Designing a minibinder against a single-stranded DNA-binding protein

The surface that the binder covered on this single-stranded DNA-binding protein had two parts. One was a hydrophobic patch where a strand met neighbouring helices, and the other was a helical face rich in charged side chains. All structures and binding effects described here were computed predictions, not measurements.

Target sequence: MAEKENDTVKDSLSLVDRILIAQQAVGVIKKDGQNSFQHYSFQSEGAIKDAVKPALIKAGLVIKFSYEIVNQYDRTTGKGGNNHFVDLMGTFTVTDGHDEMTFTIPGSGQDTGEKAMVKASTSAQKYFYKQMFNITDTEDSDPDANDSSASNGPITKNKQSIRPSAILDHATVKAIKDMMVQQFKALPATNKKGEPKPKTVNELAEIWIGLANAKFGSKATSVETLTPKAAAGVKNLLEAELRKLAGGERE

Starting binder, 69 residues: SEEDVIRAAMIFLRLIAGDYDFLDPEDAGGYTLSDLIDIARNELEKTESPAQRKNLEQILKILERAERS

This is the structural model for those sequences.
Amino acid sequence: MAEKENDTVKDSLSLVDRILIAQQAVGVIKKDGQNSFQHYSFQSEGAIKDAVKPALIKAGLVIKFSYEIVNQYDRTTGKGGNNHFVDLMGTFTVTDGHDEMTFTIPGSGQDTGEKAMVKASTSAQKYFYKQMFNITDTEDSDPDANDSSASNGPITKNKQSIRPSAILDHATVKAIKDMMVQQFKALPATNKKGEPKPKTVNELAEIWIGLANAKFGSKATSVETLTPKAAAGVKNLLEAELRKLAGGERE
Amino acid sequence: SEEDVIRAAMIFLRLIAGDYDFLDPEDAGGYTLSDLIDIARNELEKTESPAQRKNLEQILKILERAERS
Repeated sequence: MAEKENDTVKDSLSLVDRILIAQQAVGVIKKDGQNSFQHYSFQSEGAIKDAVKPALIKAGLVIKFSYEIVNQYDRTTGKGGNNHFVDLMGTFTVTDGHDEMTFTIPGSGQDTGEKAMVKASTSAQKYFYKQMFNITDTEDSDPDANDSSASNGPITKNKQSIRPSAILDHATVKAIKDMMVQQFKALPATNKKGEPKPKTVNELAEIWIGLANAKFGSKATSVETLTPKAAAGVKNLLEAELRKLAGGERE
Repeated sequence: SEEDVIRAAMIFLRLIAGDYDFLDPEDAGGYTLSDLIDIARNELEKTESPAQRKNLEQILKILERAERS
């Protein structure tokens, strides 16, 4: 392989390390697109591609694309023309020539001519680039943000003083409680630090609720009062804990 | 930094598995490397996709490396 300077450290660079390098190399992407009807700016496909391409080269990465149409249909417009709609799934493979990671991202587009497919694939590609490379809007991302009518400077807690809460179904609550019972029965009498396990399942549940509040931003007092986000996270972490207890050690 | 590695792992997990929308990169400061390792290992046990398995193994390598440093 190449005699480039980067090859002297290739054994220490994983594909993920190279992706991190590309993420750091992507700079602030200006908004050069406009919606004349609504008077706002946005990041165009071209601006995103122009930032990402040099970053990929610097990191030694290539991205392969393929798209599969999932659904398409037509509808008559109000002017008697025809509007085409395409929904597709994009497959994006990131590789350094030795390893690869593959991701799937949906995209949607509509057009009165022949551009619906291209719009759909561009939508999926923009989303993938923004997510993979942690691309955010510029600081001046919305002229209305500087508008005197709604100074949204620090959106501070944005109406989150009290959460009305989401609805958590009974089956989810039961599954979580059952896993807490399973964990309680399987826990050793003391942990690695010599600390005793919780004395009751309720005490274990209180620990989980506290962790959920810290990690997921909820204010739950019981399993029943977890938000759906917090409940999904607690369920996942409980599954991981039960796997560790059932499968012996991992390290 | 450790938080940067955690945030990247969250992004990768959400892109790979979809069921991980609860992992918000803005919440990275509330997680430990061990948390993300546990999540990735749990998904590795569940996945049937060779491509996802390869992705998860790569994510685990960087997480475990960071945990040891």

Binder helices 1 and 3 lay against the patch, around target V16, M101, F103 and M132. A long loop and helix 2 met the charged face, including target K215, K229, R243 and K244. Each candidate was made from the current lead, the best design up to that point, and compared with it.

1. The first candidate carried K46H/N55A. In helix 2, K46 had formed a salt bridge with target E239; in helix 3, N55 had rested against target M101 and hydrogen-bonded to the backbone of T102. The prediction was greatly reduced binding, and the starting design remained the lead. The candidate could not be placed reliably on the target. Losing either polar link might have been responsible.

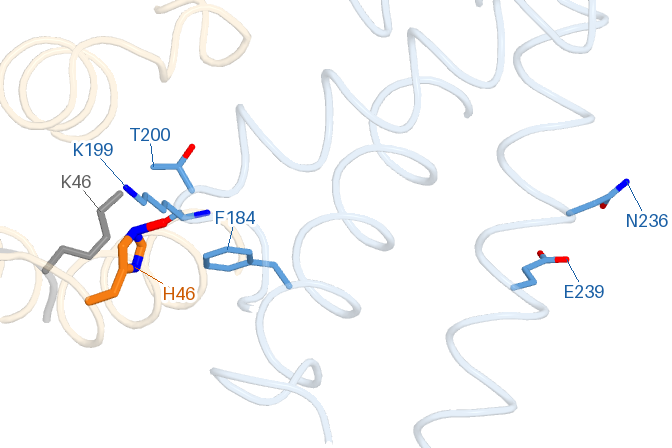
K46H is shown near target N236 and E239, with the old side chain gray, the new one orange and target residues blue. The close-ups each come from a single predicted structure, whose polar contacts are dashed; a bond that most other predictions lack is treated as absent in the text.

2. D21V changed a loop aspartate that had made no consistent contact with the target. In predicted binding, the candidate underperformed the current lead and was dropped. Its bound position was uncertain, and the contacts did not explain the loss.

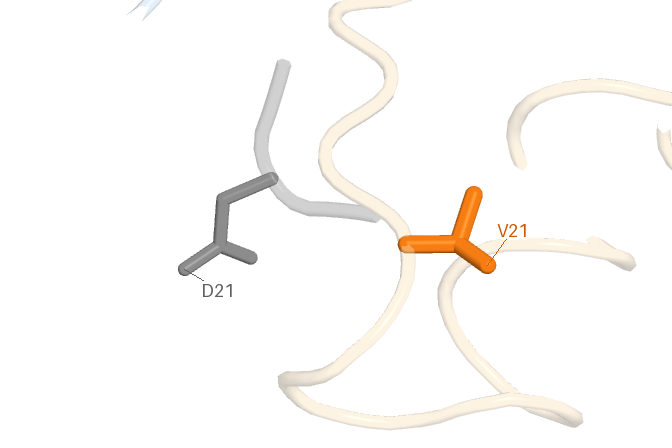
D21V is shown laid onto the earlier design's pose, with no target residue near enough to draw.

3. K54E reversed the charge of a helix 3 lysine that had only grazed target D99 and E100. Per the model, it probably impaired recognition of the target, and it was set aside. No dependable complex emerged, but repulsion from those two acidic neighbours was a plausible cause.

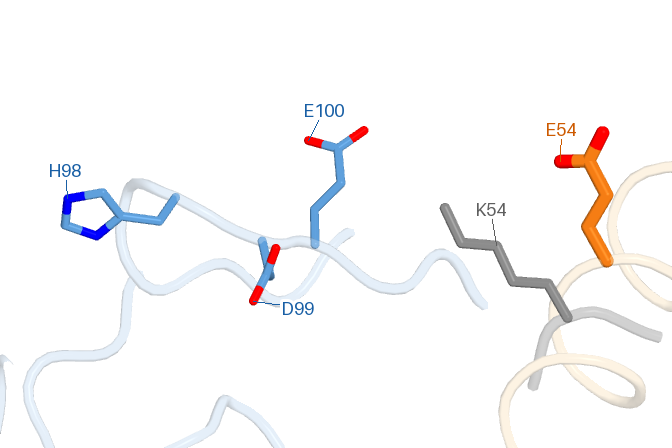
K54E is shown beside target H98, D99 and E100.

4. K54Y put an aromatic ring at the same position, on the fringe of target D99 and E100. The swap was expected to leave a weaker binder, so lysine stayed. The placement was again unreliable. Because tyrosine added no negative charge, size or shape may also have mattered here.

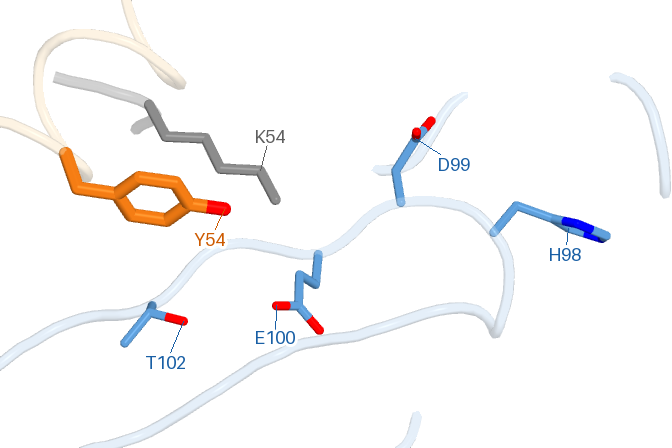
K54Y is shown with target H98, D99, E100 and T102.

5. Q58F replaced a helix 3 glutamine that had hydrogen-bonded to the backbone of target E100. According to the prediction, it made the binder worse at holding the target, and it was not kept. No trustworthy contacts were available. The rigid ring may have given up the hydrogen bond without fitting well enough to compensate.

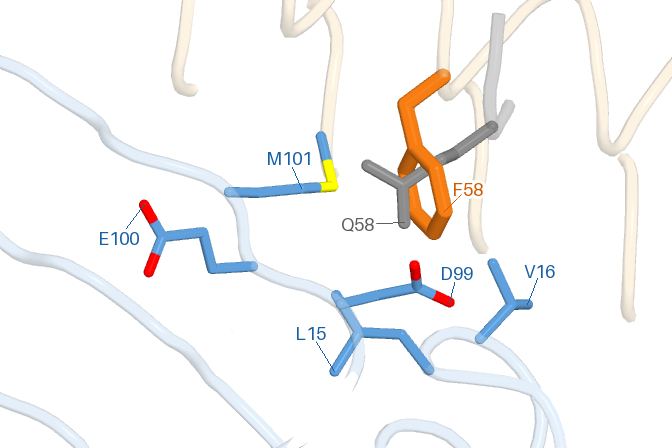
Q58F is shown among target V16, D99, E100 and M101.

6. D24T removed the charge from a loop residue that had formed a salt bridge with target K229. The predicted call was essentially no change in binding, and the lead stood. T24 hydrogen-bonded to the same lysine; elsewhere, binder P25 gained packing against target N134, while binder Y31 lost it with target K215. A neutral polar partner apparently served about as well as an acid.

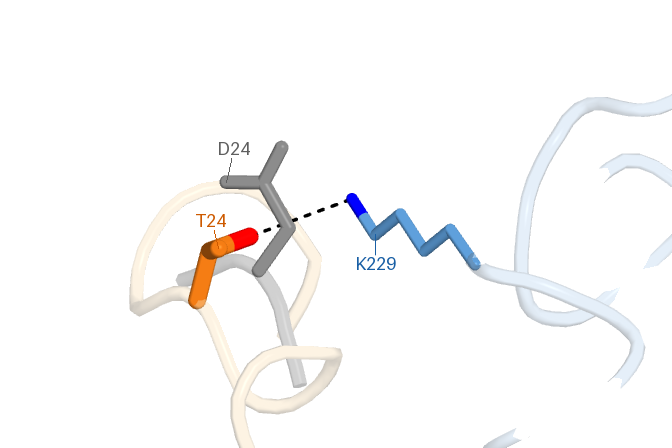
D24T is shown next to target K229.

7. L15W/I16M changed adjacent residues in helix 1. Binder L15 had nestled against target F103, I105, Q131 and M132, and binder I16 against target F103. The candidate's computed binding fell short of the current lead's, and it was dropped. No clear binding arrangement was found. Tryptophan may have been too bulky for the patch, although its effect was not separated from the methionine's.

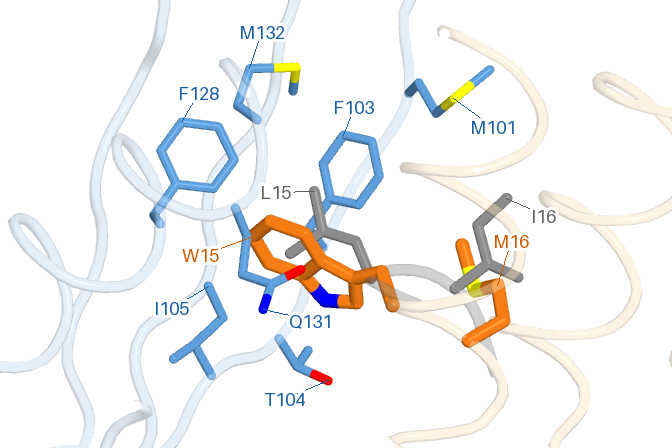
L15W/I16M is shown against target F103, I105, Q131 and M132.

8. K54N placed a short, neutral amide where the helix 3 lysine had brushed target D99 and E100. Per the model, it probably enhanced recognition, and this candidate became the current lead. N54 hydrogen-bonded to the backbone of target E100, and binder P25 gained packing against target N134. Asparagine seemed to suit this backbone by offering a hydrogen bond without glutamate's charge or tyrosine's bulk.

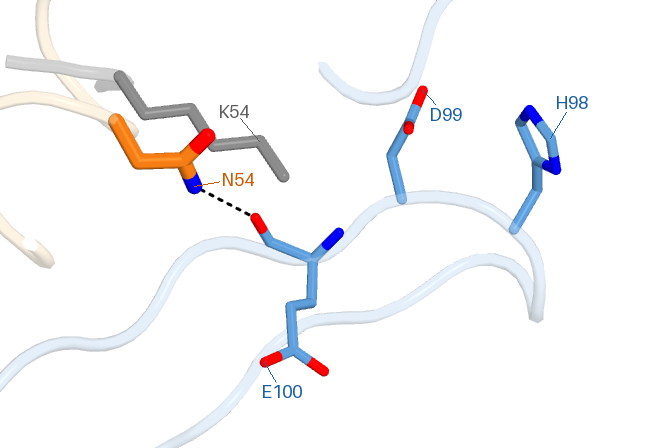
K54N is shown beside target H98, D99 and E100.

9. R7M/E26D/D35S altered helix 1, the loop and helix 2. R7 had lightly touched target N134, binder E26 had hydrogen-bonded to it, and binder D35 had formed a salt bridge with target K215. These swaps were expected to leave a weaker binder and were discarded. The binder shifted, and each new side chain only skimmed its old partner. Binder F12 gained contact with target F103, but binder G30 lost its backbone hydrogen bond to target K215. The lost polar links probably outweighed the added packing.

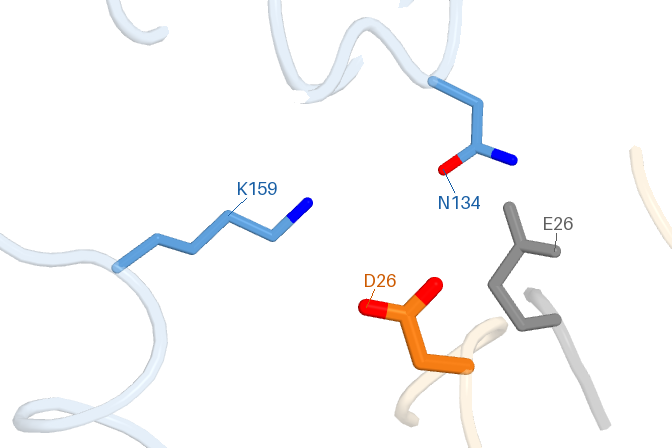
E26D is shown near target N134 and K159, with the old binder laid onto the new pose.

10. Y20F/N55S removed a hydroxyl in the loop and shortened a side chain in helix 3. Y20 had hydrogen-bonded to target N236, while N55 had contacted target M101 and bonded to the T102 backbone. According to the prediction, the binder became far worse at holding the target, and the lead was unchanged. No reliable complex was obtained. Both candidates that altered N55 had suffered badly, which suggested that its amide mattered, though neither changed it alone.

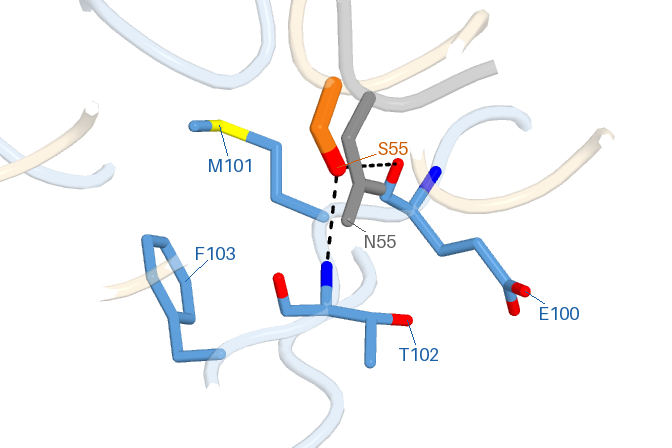
N55S is shown along target E100, M101, T102 and F103.

11. In F12L/Y20E, the helix 1 phenylalanine had lain against target V16, I19, M101 and M132, and the loop tyrosine had hydrogen-bonded to target N236. The predicted call was greatly enhanced binding, making this the current lead. L12 kept those hydrophobic partners and added target F103, while E20 packed against target Y127 and hydrogen-bonded to Q131. Binder R14 gained a bond to the backbone of target Q131. Binder D24 and D27 gained packing against target K229 and F216, respectively, as binder F22 lost it with both and with A232. A better-fitting leucine, a newly anchored loop, or both could have explained the gain.

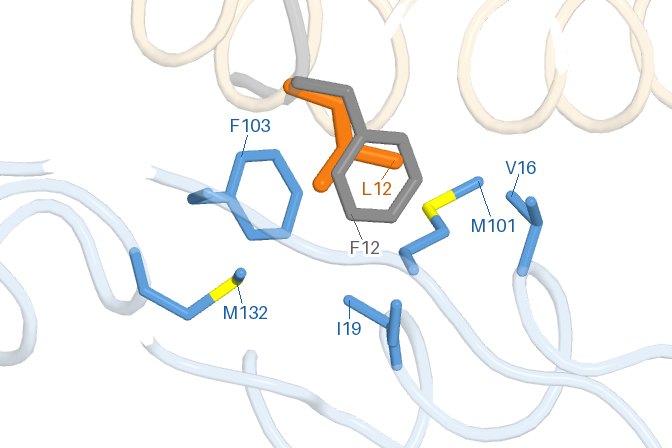
F12L is shown among target V16, I19, M101, F103 and M132.

12. I11F/L15A enlarged one helix 1 side chain and trimmed another. I11 had touched target M132, and binder L15 had contacted target F103, F128, Q131 and M132. In modelled binding, the candidate trailed the current lead by a wide margin and was rejected. Its position on the target was unresolved. Alanine may have left a cavity, or phenylalanine may have crowded the patch.

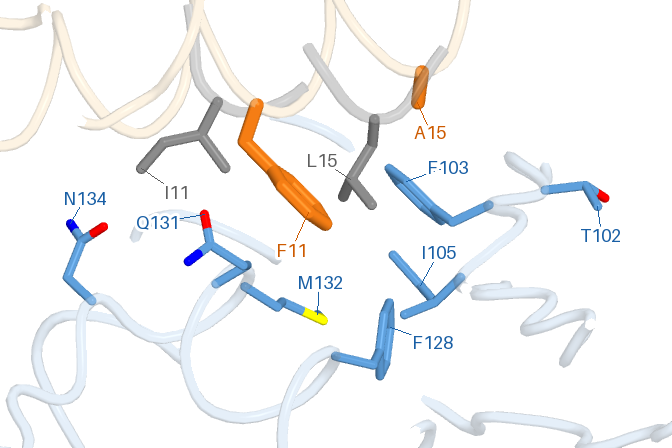
I11F/L15A is shown with target F103, F128, Q131 and M132.

13. R14W/D21T/R65L removed three charges. In helix 1, R14 had hydrogen-bonded to the backbone and side chain of target Q131; the binder's loop D21 had grazed target A232; in helix 3, R65 had formed a salt bridge with target D17. Per the model, the set probably impaired recognition severely, and it was not kept. W14 merely packed against target Q131, T21 and L65 had no lasting partners, and binder D27 lost its packing with target F216. Losing the arginines' polar links was a likely cause.

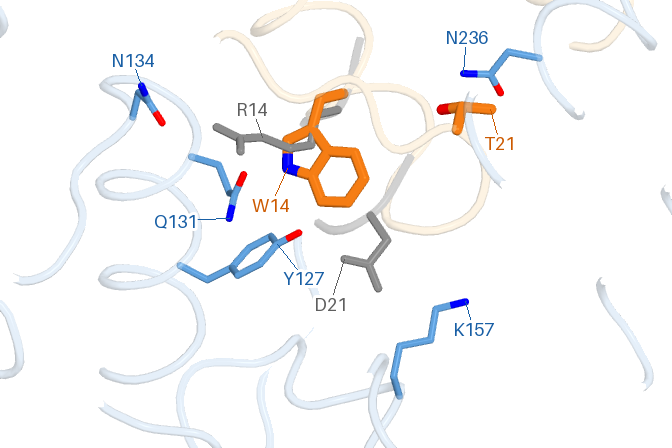
R14W/D21T is shown near target Y127, Q131, N134 and N236.

14. R41K exchanged basic residues at a helix 2 position that had lacked a regular target partner. The swap was expected to leave an about equally good binder, so the lead kept its arginine. K41 found no regular partner either, which probably explained the tolerance.

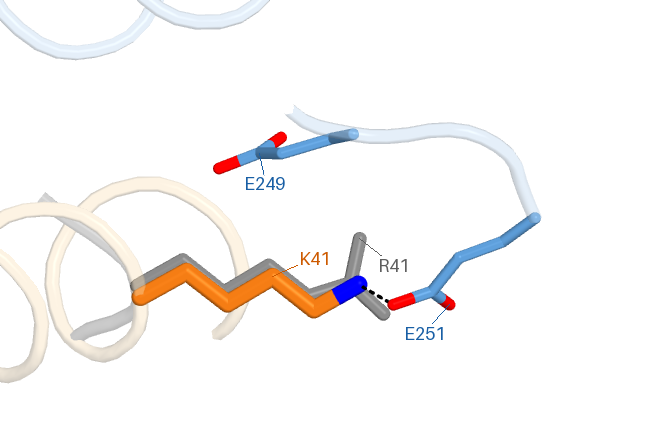
R41K is shown with target E249 and E251.

15. L15S put a small polar residue in helix 1 where leucine had met target F103, F128, Q131 and M132. According to the prediction, the binder became worse at holding the target, and leucine stayed. S15 retained packing only with target F103. As a single mutation, this gave the clearest evidence that the site favored a hydrophobic side chain long enough to span the patch.

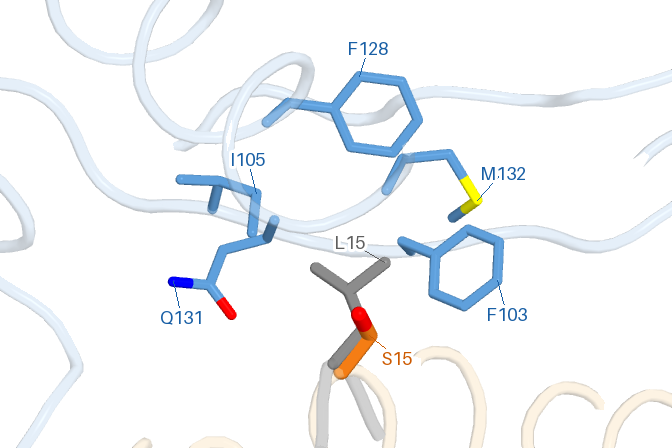
L15S is shown facing target F103, F128, Q131 and M132.

16. L15M/I16T/Q58L combined changes in helices 1 and 3. Binder L15 had contacted target F103, F128, Q131 and M132; binder I16 had leaned on target F103; and binder Q58 had touched target M101 and bonded to the E100 backbone. The prediction was enhanced binding, and the candidate became the current lead. M15 kept the leucine's partners, T16 only brushed target F103, and L58 packed against target D99 and M101. Binder A8 lost its packing with target L20, and binder R14 its bond to the target Q131 backbone. Flexible methionine may have fitted well, and leucine may have suited position 58 better than phenylalanine had, but no single mutation could be credited.

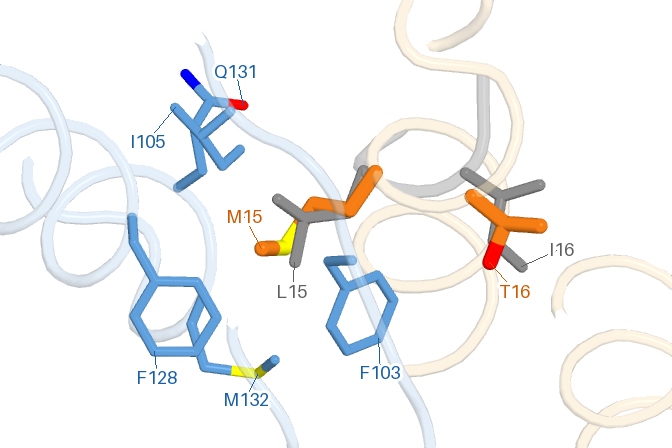
L15M/I16T is shown against target F103, F128, Q131 and M132.

17. R41Y/I59Y introduced tyrosines into helices 2 and 3. In the current lead, R41 had formed a salt bridge with target E251, and I59 had rested on target M101. The swaps were expected to leave a much weaker binder and were dropped. Y41 had no stable partner, Y59 still met target M101, and the binder shifted. Binder D4 lost its hydrogen bond to target Q24, and binder F22 and D24 lost packing with target N236 and K229, respectively. The larger ring at 59 may have displaced the binder, though the lost salt bridge could have contributed.

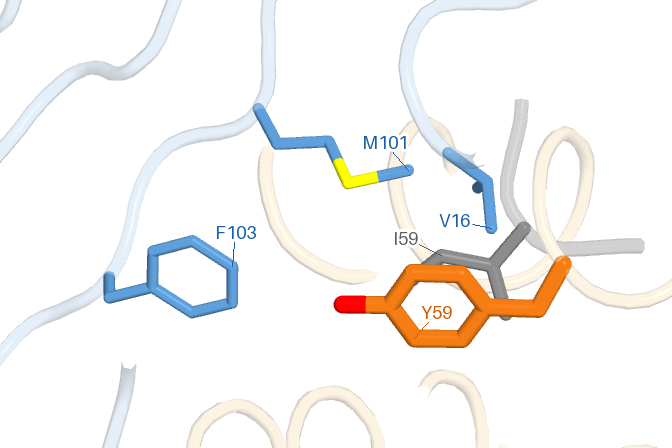
I59Y is shown with target V16, M101 and F103.

18. A8F/M15Y/K46A added two rings to helix 1 and shortened a helix 2 lysine. A8 had skimmed target L20 and Q23; M15 had packed against target F103, F128, Q131 and M132; K46 had lightly touched target E239 and R243. In predicted binding, the candidate greatly underperformed the current lead and was discarded. It sat differently on the target: F8 met target V16, I19 and L20, Y15 met target F103, I105, Y127, Q131 and M132, and A46 had no consistent partner. The rings found contacts, but perhaps only by forcing a less favorable arrangement.

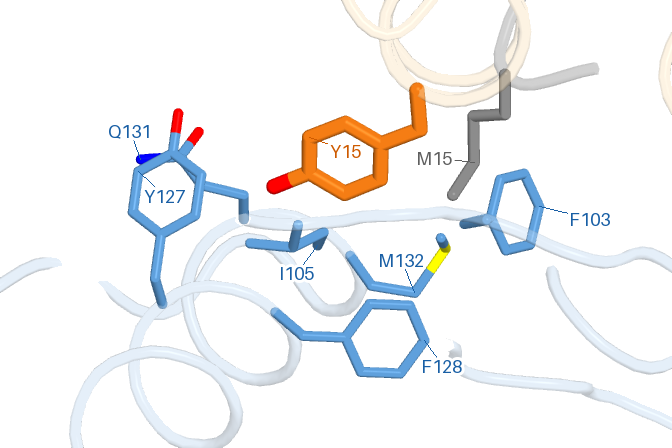
M15Y is shown among target F103, I105, Y127, Q131 and M132.

The best design overall was candidate 16, carrying F12L/L15M/I16T/Y20E/K54N/Q58L. It was predicted to bind far better than the starting design, and its interface was modelled with confidence.

Final binder sequence: SEEDVIRAAMILLRMTAGDEDFLDPEDAGGYTLSDLIDIARNELEKTESPAQRNNLELILKILERAERS

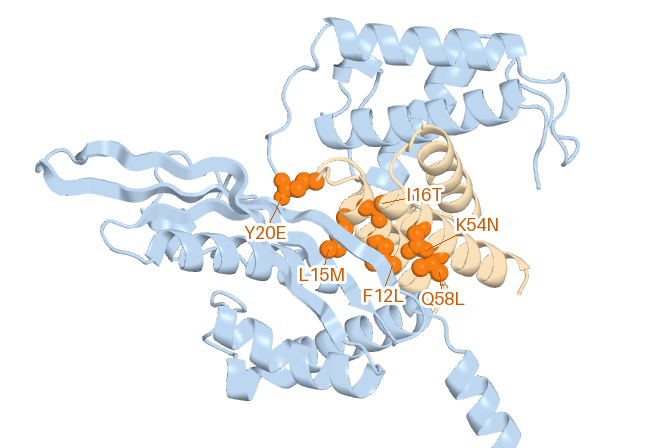
The whole final complex is shown with the target pale blue, the binder pale orange and the side chains that differ from the start as orange spheres.

On the hydrophobic patch, the predictions favored medium-sized, non-aromatic side chains: binder I11, L12, M15, L58, I59 and I62, around target V16, M101, F103 and M132. Every candidate that introduced an aromatic ring at 8, 11, 15, 58 or 59 fared worse, as did those that shrank position 15, although most carried other mutations too.

Around the patch, the predictions favored hydrogen bonds, from binder N54 and N55 to the target backbone at E100 and T102, from binder R14 to target Q131, and from binder E20 to target Y127. The best design also kept salt bridges from binder D35 and R65 to target K215 and D17, while position 24 tolerated a neutral polar partner for target K229. The modelled preference was thus for a binder that filled the patch without crowding it, kept these polar links, and avoided an acid or a bulky ring at position 54.